# Recognizing an extended strand and a helical surface on a Synechococcus protein

This site on a putative conserved secreted protein from an unclassified Synechococcus posed two chemical problems. Its extended segments offered backbone groups in need of hydrogen-bond partners, while its helices mixed aliphatic and aromatic side chains with polar ones. A 71-residue minibinder had to complement both.

Target: MNIKIILTSILSVAASTWLANPVHSFTSEINAIESVIENRVGTKVLWSNGHDLCKGDIYGFYNPEKDVVVMCQENHSFDYNELIGTLKHEGWHAVQHKCNNNKAALSDELIRKHMDSRTRNVLHNYPHKQHRSEAEARVVENIPTKNWISGVEFYCS

Starting binder: MEIDVSSSRIRKEGKQLVIKITDEDMDLEKYKKQSVLAVEYEEDGVEKEAIMIIGYDSDGDAWARLYPPKD

Here is the predicted structure of the unmutated complex.
């Protein structure tokens, strides 16, 4: 099977038609998040396909010593929202580390208000000292991208 | 930009296509900061759209994954 691949990111069409296309709207959304991480937080985003650090079904992680968000795309078998959510989650750990003294930025009330039973179950896999920071990252992974970007710009000013 | 990929470089993993790419296919250094791309491709005579994400393995080899839109 031979495949011909054509990059379509440069064509100027009617904006409503372009943004209604889920491929283009999603590509624009992911690139905006990645750009904010790299340009406002100053953290590198690395996309893996078969990297040893992504062994064991890890969706992604933030390495504070190397200051890198690693996206383990090979372990994602899913819809576009999982990629966006993971990028927001791990990017926010970079915000916590570099822009908020390695601490959760949101109040306990706000985190508790948006925390669900799924998040509480996952926290059992984390040291207690990391529960608030991890809960915060799971809360912000679900907020609209505009609000996520505004939050980064606020804390990493 | 247009990339012609022979079947020997294409692997199917579920709904995704995984393609080994080289500098002969595209300027990988140019796209290092733009790893997520919108593409069109043809599979079995059917034109499709996808997100293409360029990722790297531990050896530094580049791979493109094509993610079709969800239904």
């Amino acid at each position: 099977m031979n495949i011909k691949i054509i990059l379509t990111s440069i064509l100027s069409v009617a904006a409503s038609t372009w943004l209604a296309n889920p491929v283009h709207s999603f590509t624009s959304e992911i690139n905006a998040i990645e750009s904010v991480i790299e340009n406002r937080v100053g953290t590198k985003v690395l996309w893996s396909n078969g990297h040893d650090l992504c062994k064991g079904d890890i969706y992604g992680f933030y390495n504070p010593e190397k200051d890198v968000v690693v996206m383990c795309q090979e372990n994602h078998s899913f819809d576009y929202n999982e990629l966006i959510g993971t990028l927001k989650h791990e990017g926010w750990h970079a915000v916590q580390h570099k822009c908020n003294n390695n601490k959760a930025a949101l109040s306990d009330e706000l985190i508790r208000k948006h925390m669900d039973s799924r998040t509480r179950n996952v926290l059992h896999n984390y040291p207690h000292k990391q529960h608030r920071s991890e809960a915060e990252a799971r809360v912000v992974e679900n907020i609209p991208t505009k609000n996520w970007i505004s939050g980064v710009e606020f804390y990493c000013s | 930009m247009e990339i012609d990929v022979s079947s020997s470089r294409i692997r199917k993993e579920g709904k995704q296509l995984v393609i080994k790419i080289t500098d002969e296919d595209m300027d990988l250094e140019k796209y290092k900061k733009q790893s997520v791309l919108a593409v069109e491709y043809e599979e079995d005579g059917v034109e499709k759209e996808a997100i293409m994400i360029i990722g790297y393995d531990s050896d530094g080899d580049a791979w493109a994954r094509l993610y079709p839109p969800k239904d």

All structures and effects on binding described here were computed, and none was measured. Each mutant was made from the baseline, the best design up to that point, and compared with it.

## 1. E49Q/L66H

Binder Glu49, on strand 4, hydrogen-bonded to target Asn21, while Leu66, on strand 5, grazed target Ile5. Predicted affinity was essentially unchanged, and neither edit was kept. Gln49 preserved the bond and rested against target Val23, while His66 found no steady partner. The bond apparently did not require a charge.

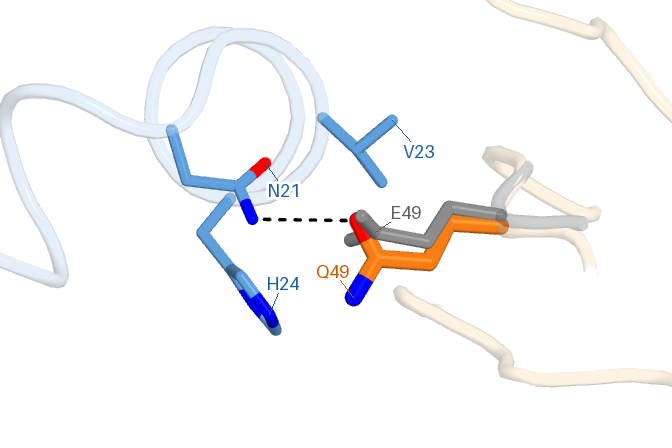
E49Q beside target Asn21, Val23 and His24, with the old side chain gray, the new one orange and target residues blue. Only one of the repeated predictions is pictured each time, with dashes for its possible hydrogen bonds; the text counts only contacts that most of the models share.

## 2. A38M

On binder strand 3, Ala38 paired its backbone with target Thr8 and lay against target Thr27. The edit was expected to reduce affinity greatly and was dropped. No reliable binding geometry emerged, perhaps because methionine needed more room than the neighboring target helix allowed.

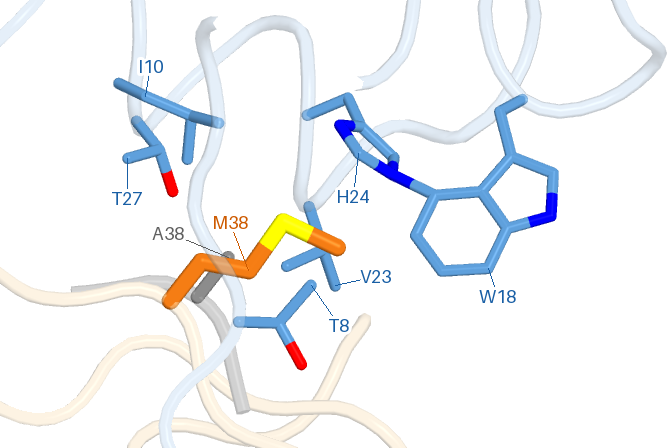
A38M with target Thr8, Val23, His24 and Thr27.

## 3. P69V

Pro69, in the binder's last loop, contacted target Val23 and Tyr80. The modelled interaction was about as strong as before, so proline stayed. Valine touched target Pro22 and Val23, seemingly trading one nonpolar contact for a comparable one.

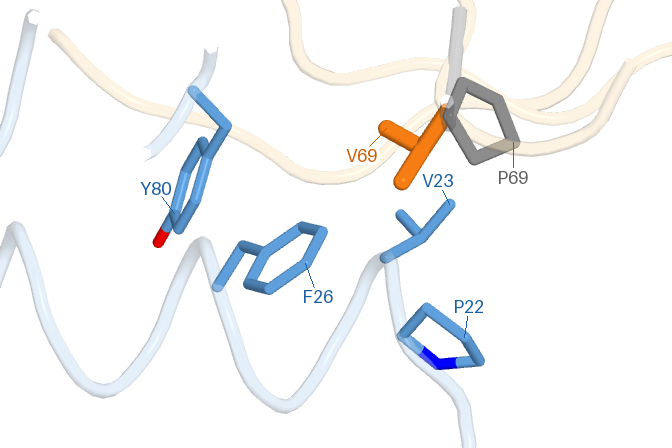
P69V with target Pro22, Val23, Phe26 and Tyr80.

## 4. D4E

Asp4, in the binder's N-terminal loop, only brushed target Ile3 and Lys4. Predicted affinity hardly moved, and the baseline stood. The longer glutamate met target Lys4 and hydrogen-bonded to target Asn2, a gain possibly offset by the loss of binder Pro68's backbone bond to target Tyr80.

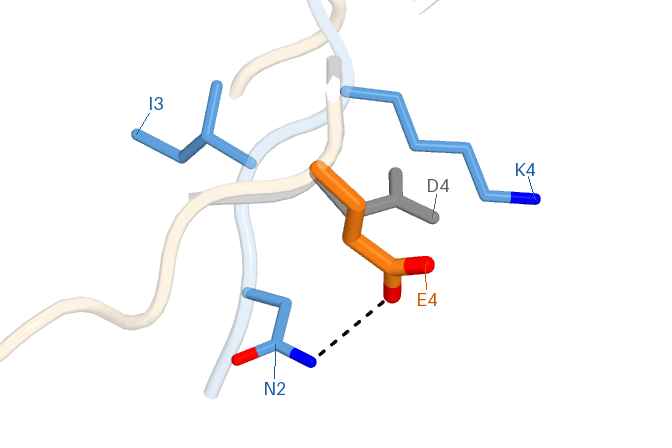
D4E with target Asn2, Ile3 and Lys4.

## 5. I3L

In the same binder loop, Ile3 shared a backbone hydrogen bond with target Ile5. The modelled interface neither improved nor deteriorated appreciably, and isoleucine remained. Leucine made the same bond, which probably depended little on side-chain branching.

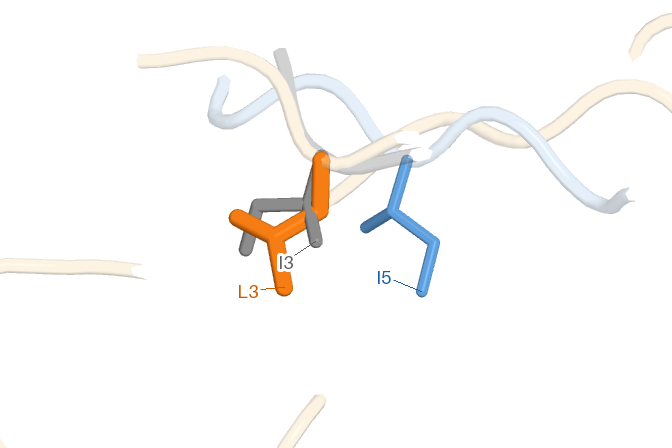
I3L with target Ile5.

## 6. E42R/Y56E

Binder Glu42, on strand 3, skimmed target Asn2, Ile3 and Lys4; Tyr56, on strand 4, paired with the backbone of target Trp47 and Asn49. The modelled interaction got stronger, and this mutant became the baseline.

Arg42 formed a backbone bond with target Lys4, while Glu56 kept its pairing and added contact with target Leu46. Elsewhere, binder Ser35 left target Trp47, and binder Arg65 left target Glu74. Extended strand pairing may have helped, but neither edit could be credited alone.

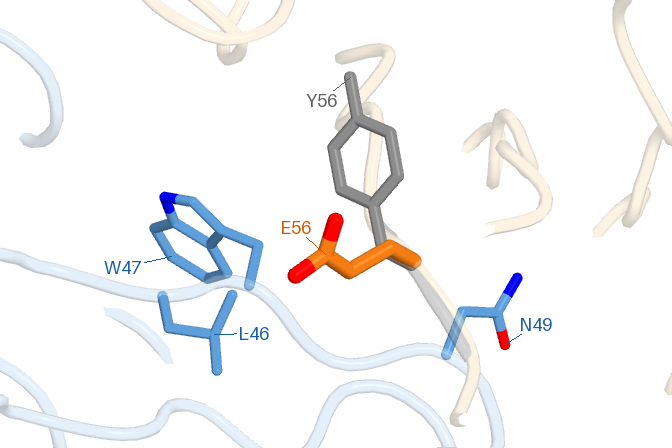
Y56E with target Leu46, Trp47 and Asn49.

## 7. V36H

Val36, on binder strand 3, sat against target Ile30 and Trp47, its backbone bonded to target Asn31. Predicted affinity was far lower, and valine was retained. Histidine kept these contacts and even added hydrogen bonds to target Glu34 and Trp47. The contacts did not explain the loss, though burying a polar ring may have cost more than those bonds repaid.

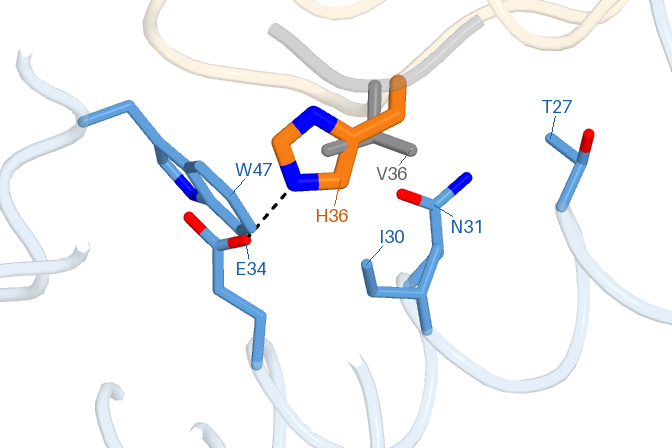
V36H with target Ile30, Asn31, Glu34 and Trp47.

## 8. I54L/E56S

On binder strand 4, Ile54 lightly touched target Trp47 and Gln73, and Glu56 met target Leu46 alongside its backbone pairing. The modelled interface deteriorated sharply, and both edits were discarded. Leu54 remained peripheral, while Ser56 kept the backbone bonds but lost target Leu46. Either that loss or leucine's weaker preference for strands could have contributed.

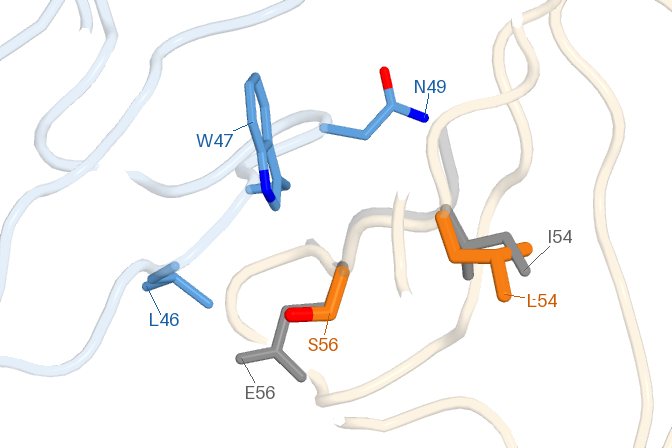
I54L/E56S with target Leu46, Trp47 and Asn49.

## 9. K15M/E40P

Binder loop residue Lys15 leaned on target Phe78; Glu40, on strand 3, paired with target Ile6 and touched target Thr8. Together the edits were expected to reduce affinity substantially, and neither was adopted.

Met15 had no stable contact. Pro40 lay against target Ile6 and kept a backbone bond to it, but binder Ser7 lost target Met1. Proline, lacking an amide hydrogen, may have disturbed the strand, although its effect was not isolated.

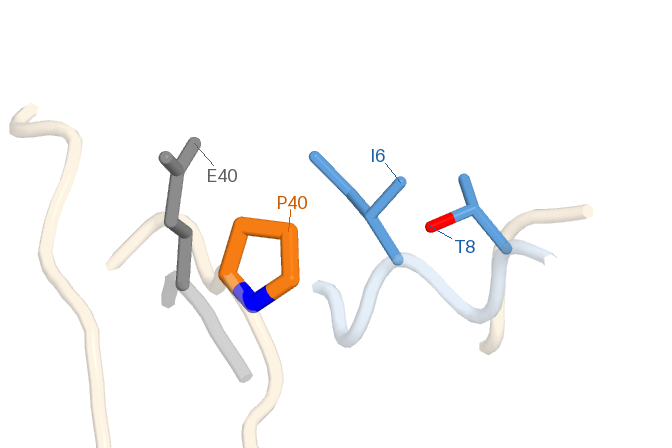
E40P with target Ile6 and Thr8.

## 10. E43M/E49K

Glu43, on binder strand 3, contacted target Met1 and Ile3, and binder Glu49 bonded to target Asn21. The modelled interaction got much weaker, leaving the baseline in place. Met43 kept the same partners, whereas Lys49 lost the hydrogen bond. Since glutamine had preserved both that bond and predicted affinity, lysine was a plausible but unproven cause.

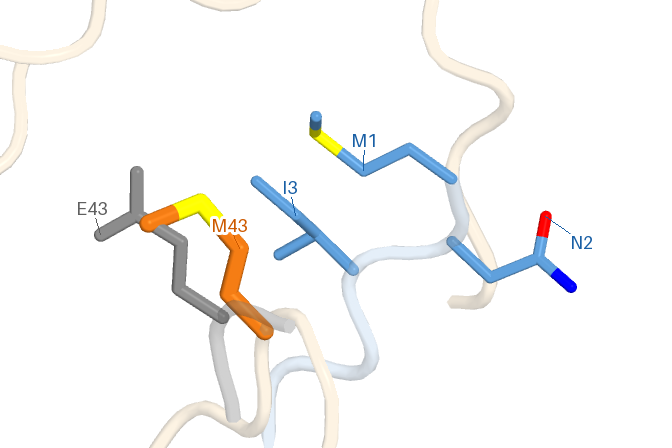
E43M with target Met1, Asn2 and Ile3.

## 11. A50M/I53L

Along binder strand 4, Ala50 scarcely reached target Val23 and Tyr80, while Ile53 nestled against target Trp47 and Gln73. Predicted affinity was much lower, and the pair was rejected. The binder could not be placed with confidence; added bulk at position 50, altered branching at 53, or both may have spoiled the fit.

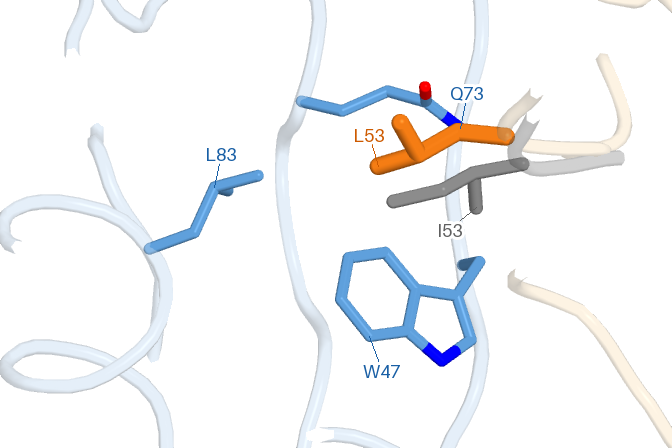
I53L with target Trp47, Gln73 and Leu83.

## 12. I53F

Here binder Ile53, against target Trp47 and Gln73, was changed alone. Phenylalanine was expected to reduce affinity severely and was not kept. The complex had no dependable arrangement, suggesting that a rigid ring did not fit where isoleucine had.

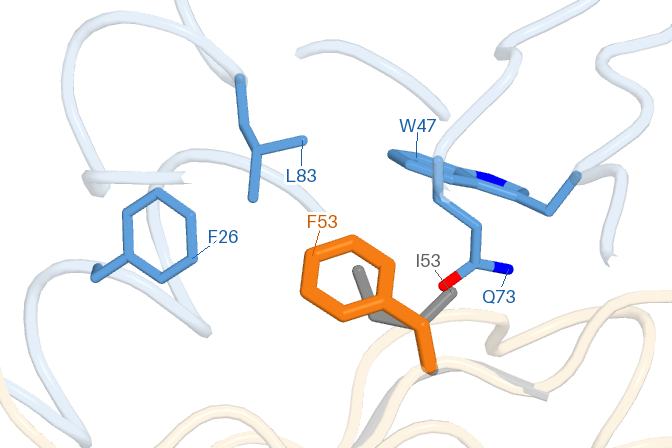
I53F with target Phe26, Trp47, Gln73 and Leu83.

## 13. A50L

Binder Ala50, at the fringe of target Val23 and Tyr80, was also changed alone. The modelled interface deteriorated markedly, so alanine stayed. Leucine merely grazed target Val23, and contacts shifted elsewhere, with binder Leu17 and Tyr41 losing target Ile3 and Ile5, respectively. Extra bulk may have disturbed the binder's sheet, consistent with the mutant carrying Met50.

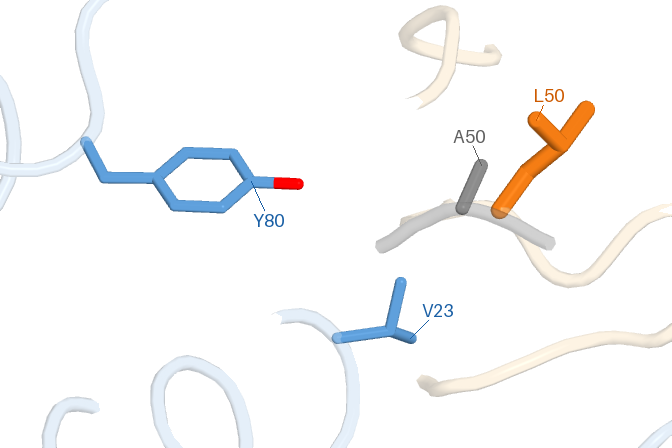
A50L with target Val23 and Tyr80.

## 14. I10V/G55Y

Binder Ile10, on strand 1, touched target Met1 and Ile3; Gly55, on strand 4, lay just within reach of target Trp47, Asn49 and Gln73. Predicted affinity was far lower, and the baseline held. No trustworthy complex was obtained. Tyrosine may have crowded the adjacent backbone pairing, but the shorter Val10 could also have mattered.

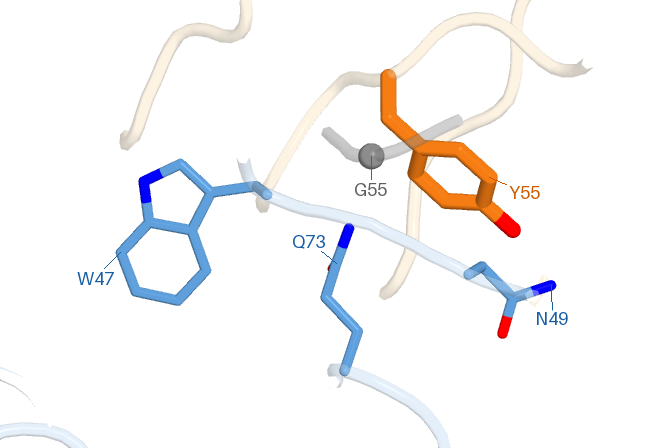
G55Y with target Trp47, Asn49 and Gln73.

## 15. V39T

Val39, on binder strand 3, rested on target Ile5 and Leu7. The edit was expected to enhance affinity and entered the baseline. Threonine only brushed target Ile6 and Leu7, while binder Lys70 gained contact with target Asp79. These changes did not clearly explain the benefit, although threonine, branched like valine, probably preserved the strand.

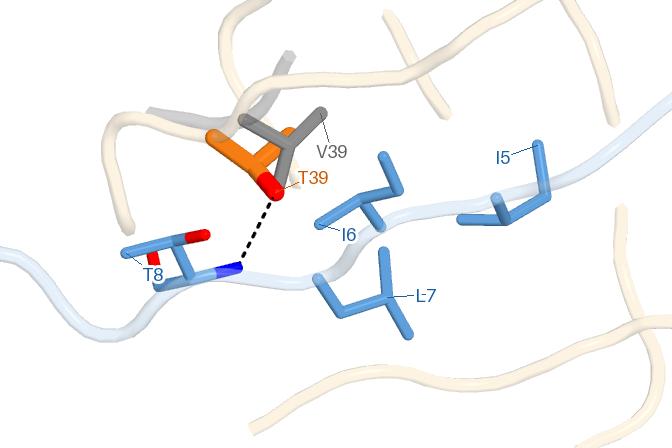
V39T with target Ile5, Ile6, Leu7 and Thr8.

## 16. E2Y

Glu2, in the binder's N-terminal loop, formed a salt bridge with target Lys4. The modelled interaction became far weaker, and glutamate was retained. Tyrosine lay against target Lys4 and Ile6, while binder Ile53 lost target Leu83 and binder Pro69 lost target Tyr80. Aromatic contact apparently could not replace the charge pair.

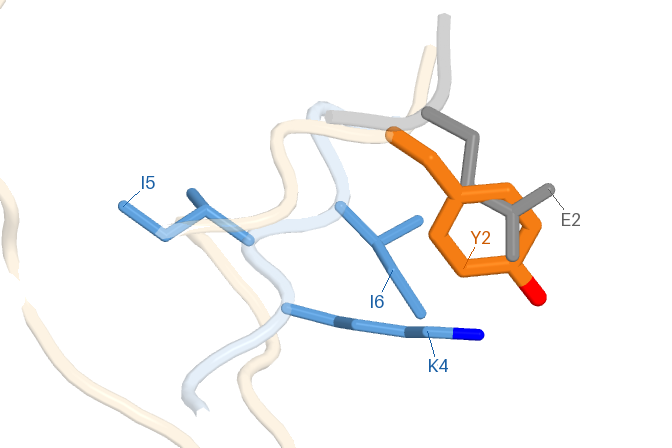
E2Y with target Lys4, Ile5 and Ile6.

## 17. I53F

This edit recurred on the baseline containing Thr39, where binder Ile53 contacted target Leu83 as well as Trp47 and Gln73. Predicted affinity was again much lower, and isoleucine stayed. The binder's placement was once more uncertain, supporting the inference that the site was too tight for the ring.

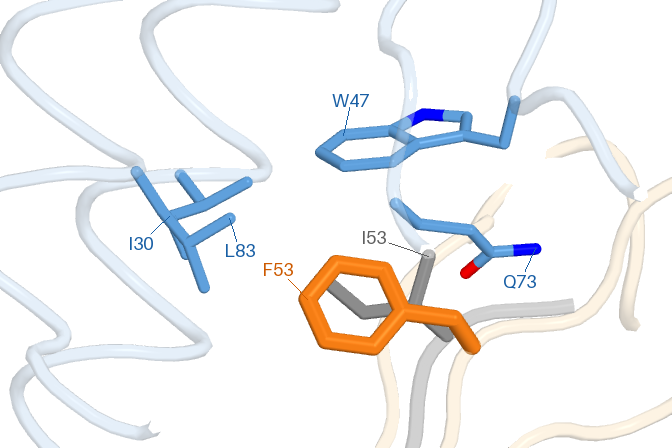
I53F with target Ile30, Trp47, Gln73 and Leu83.

## What the target asked of a binder

The best design carried V39T/E42R/Y56E. Its interface was modelled with confidence, and its predicted affinity was far higher than that of the starting binder.

Final binder: MEIDVSSSRIRKEGKQLVIKITDEDMDLEKYKKQSVLATEYREDGVEKEAIMIIGEDSDGDAWARLYPPKD

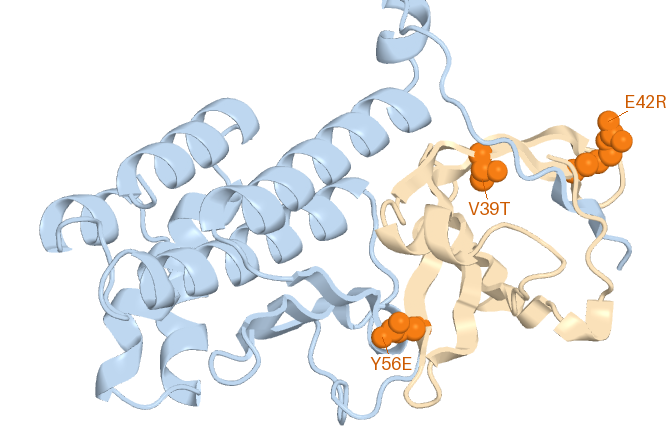
The final complex, with the target pale blue, the binder pale orange and the V39T/E42R/Y56E side chains as orange spheres.

The predictions favored backbone pairing in two regions: binder Ile3 and Arg42 with target Ile5 and Lys4, and binder Glu56 with target Trp47 and Asn49. Aliphatic side chains covered the nonpolar surface, with binder Val36 and Ile53 on target Trp47 and binder Ile51 on target Val23, Phe26 and Tyr80. Binder Tyr67, never varied, added aromatic contact with target Phe78 and Tyr80.

Among polar residues, the predictions favored an acid at binder position 2, glutamate or glutamine at 49, threonine over valine at 39, and Arg42 together with Glu56. Positions 3, 4 and 69 tolerated modest changes. They disfavored enlarging binder Ala38 or Ala50 and placing rings at 2, 36 or 53. Less certainly, because these came in paired edits, they also argued against Pro40, Lys49, Tyr55 and Ser56.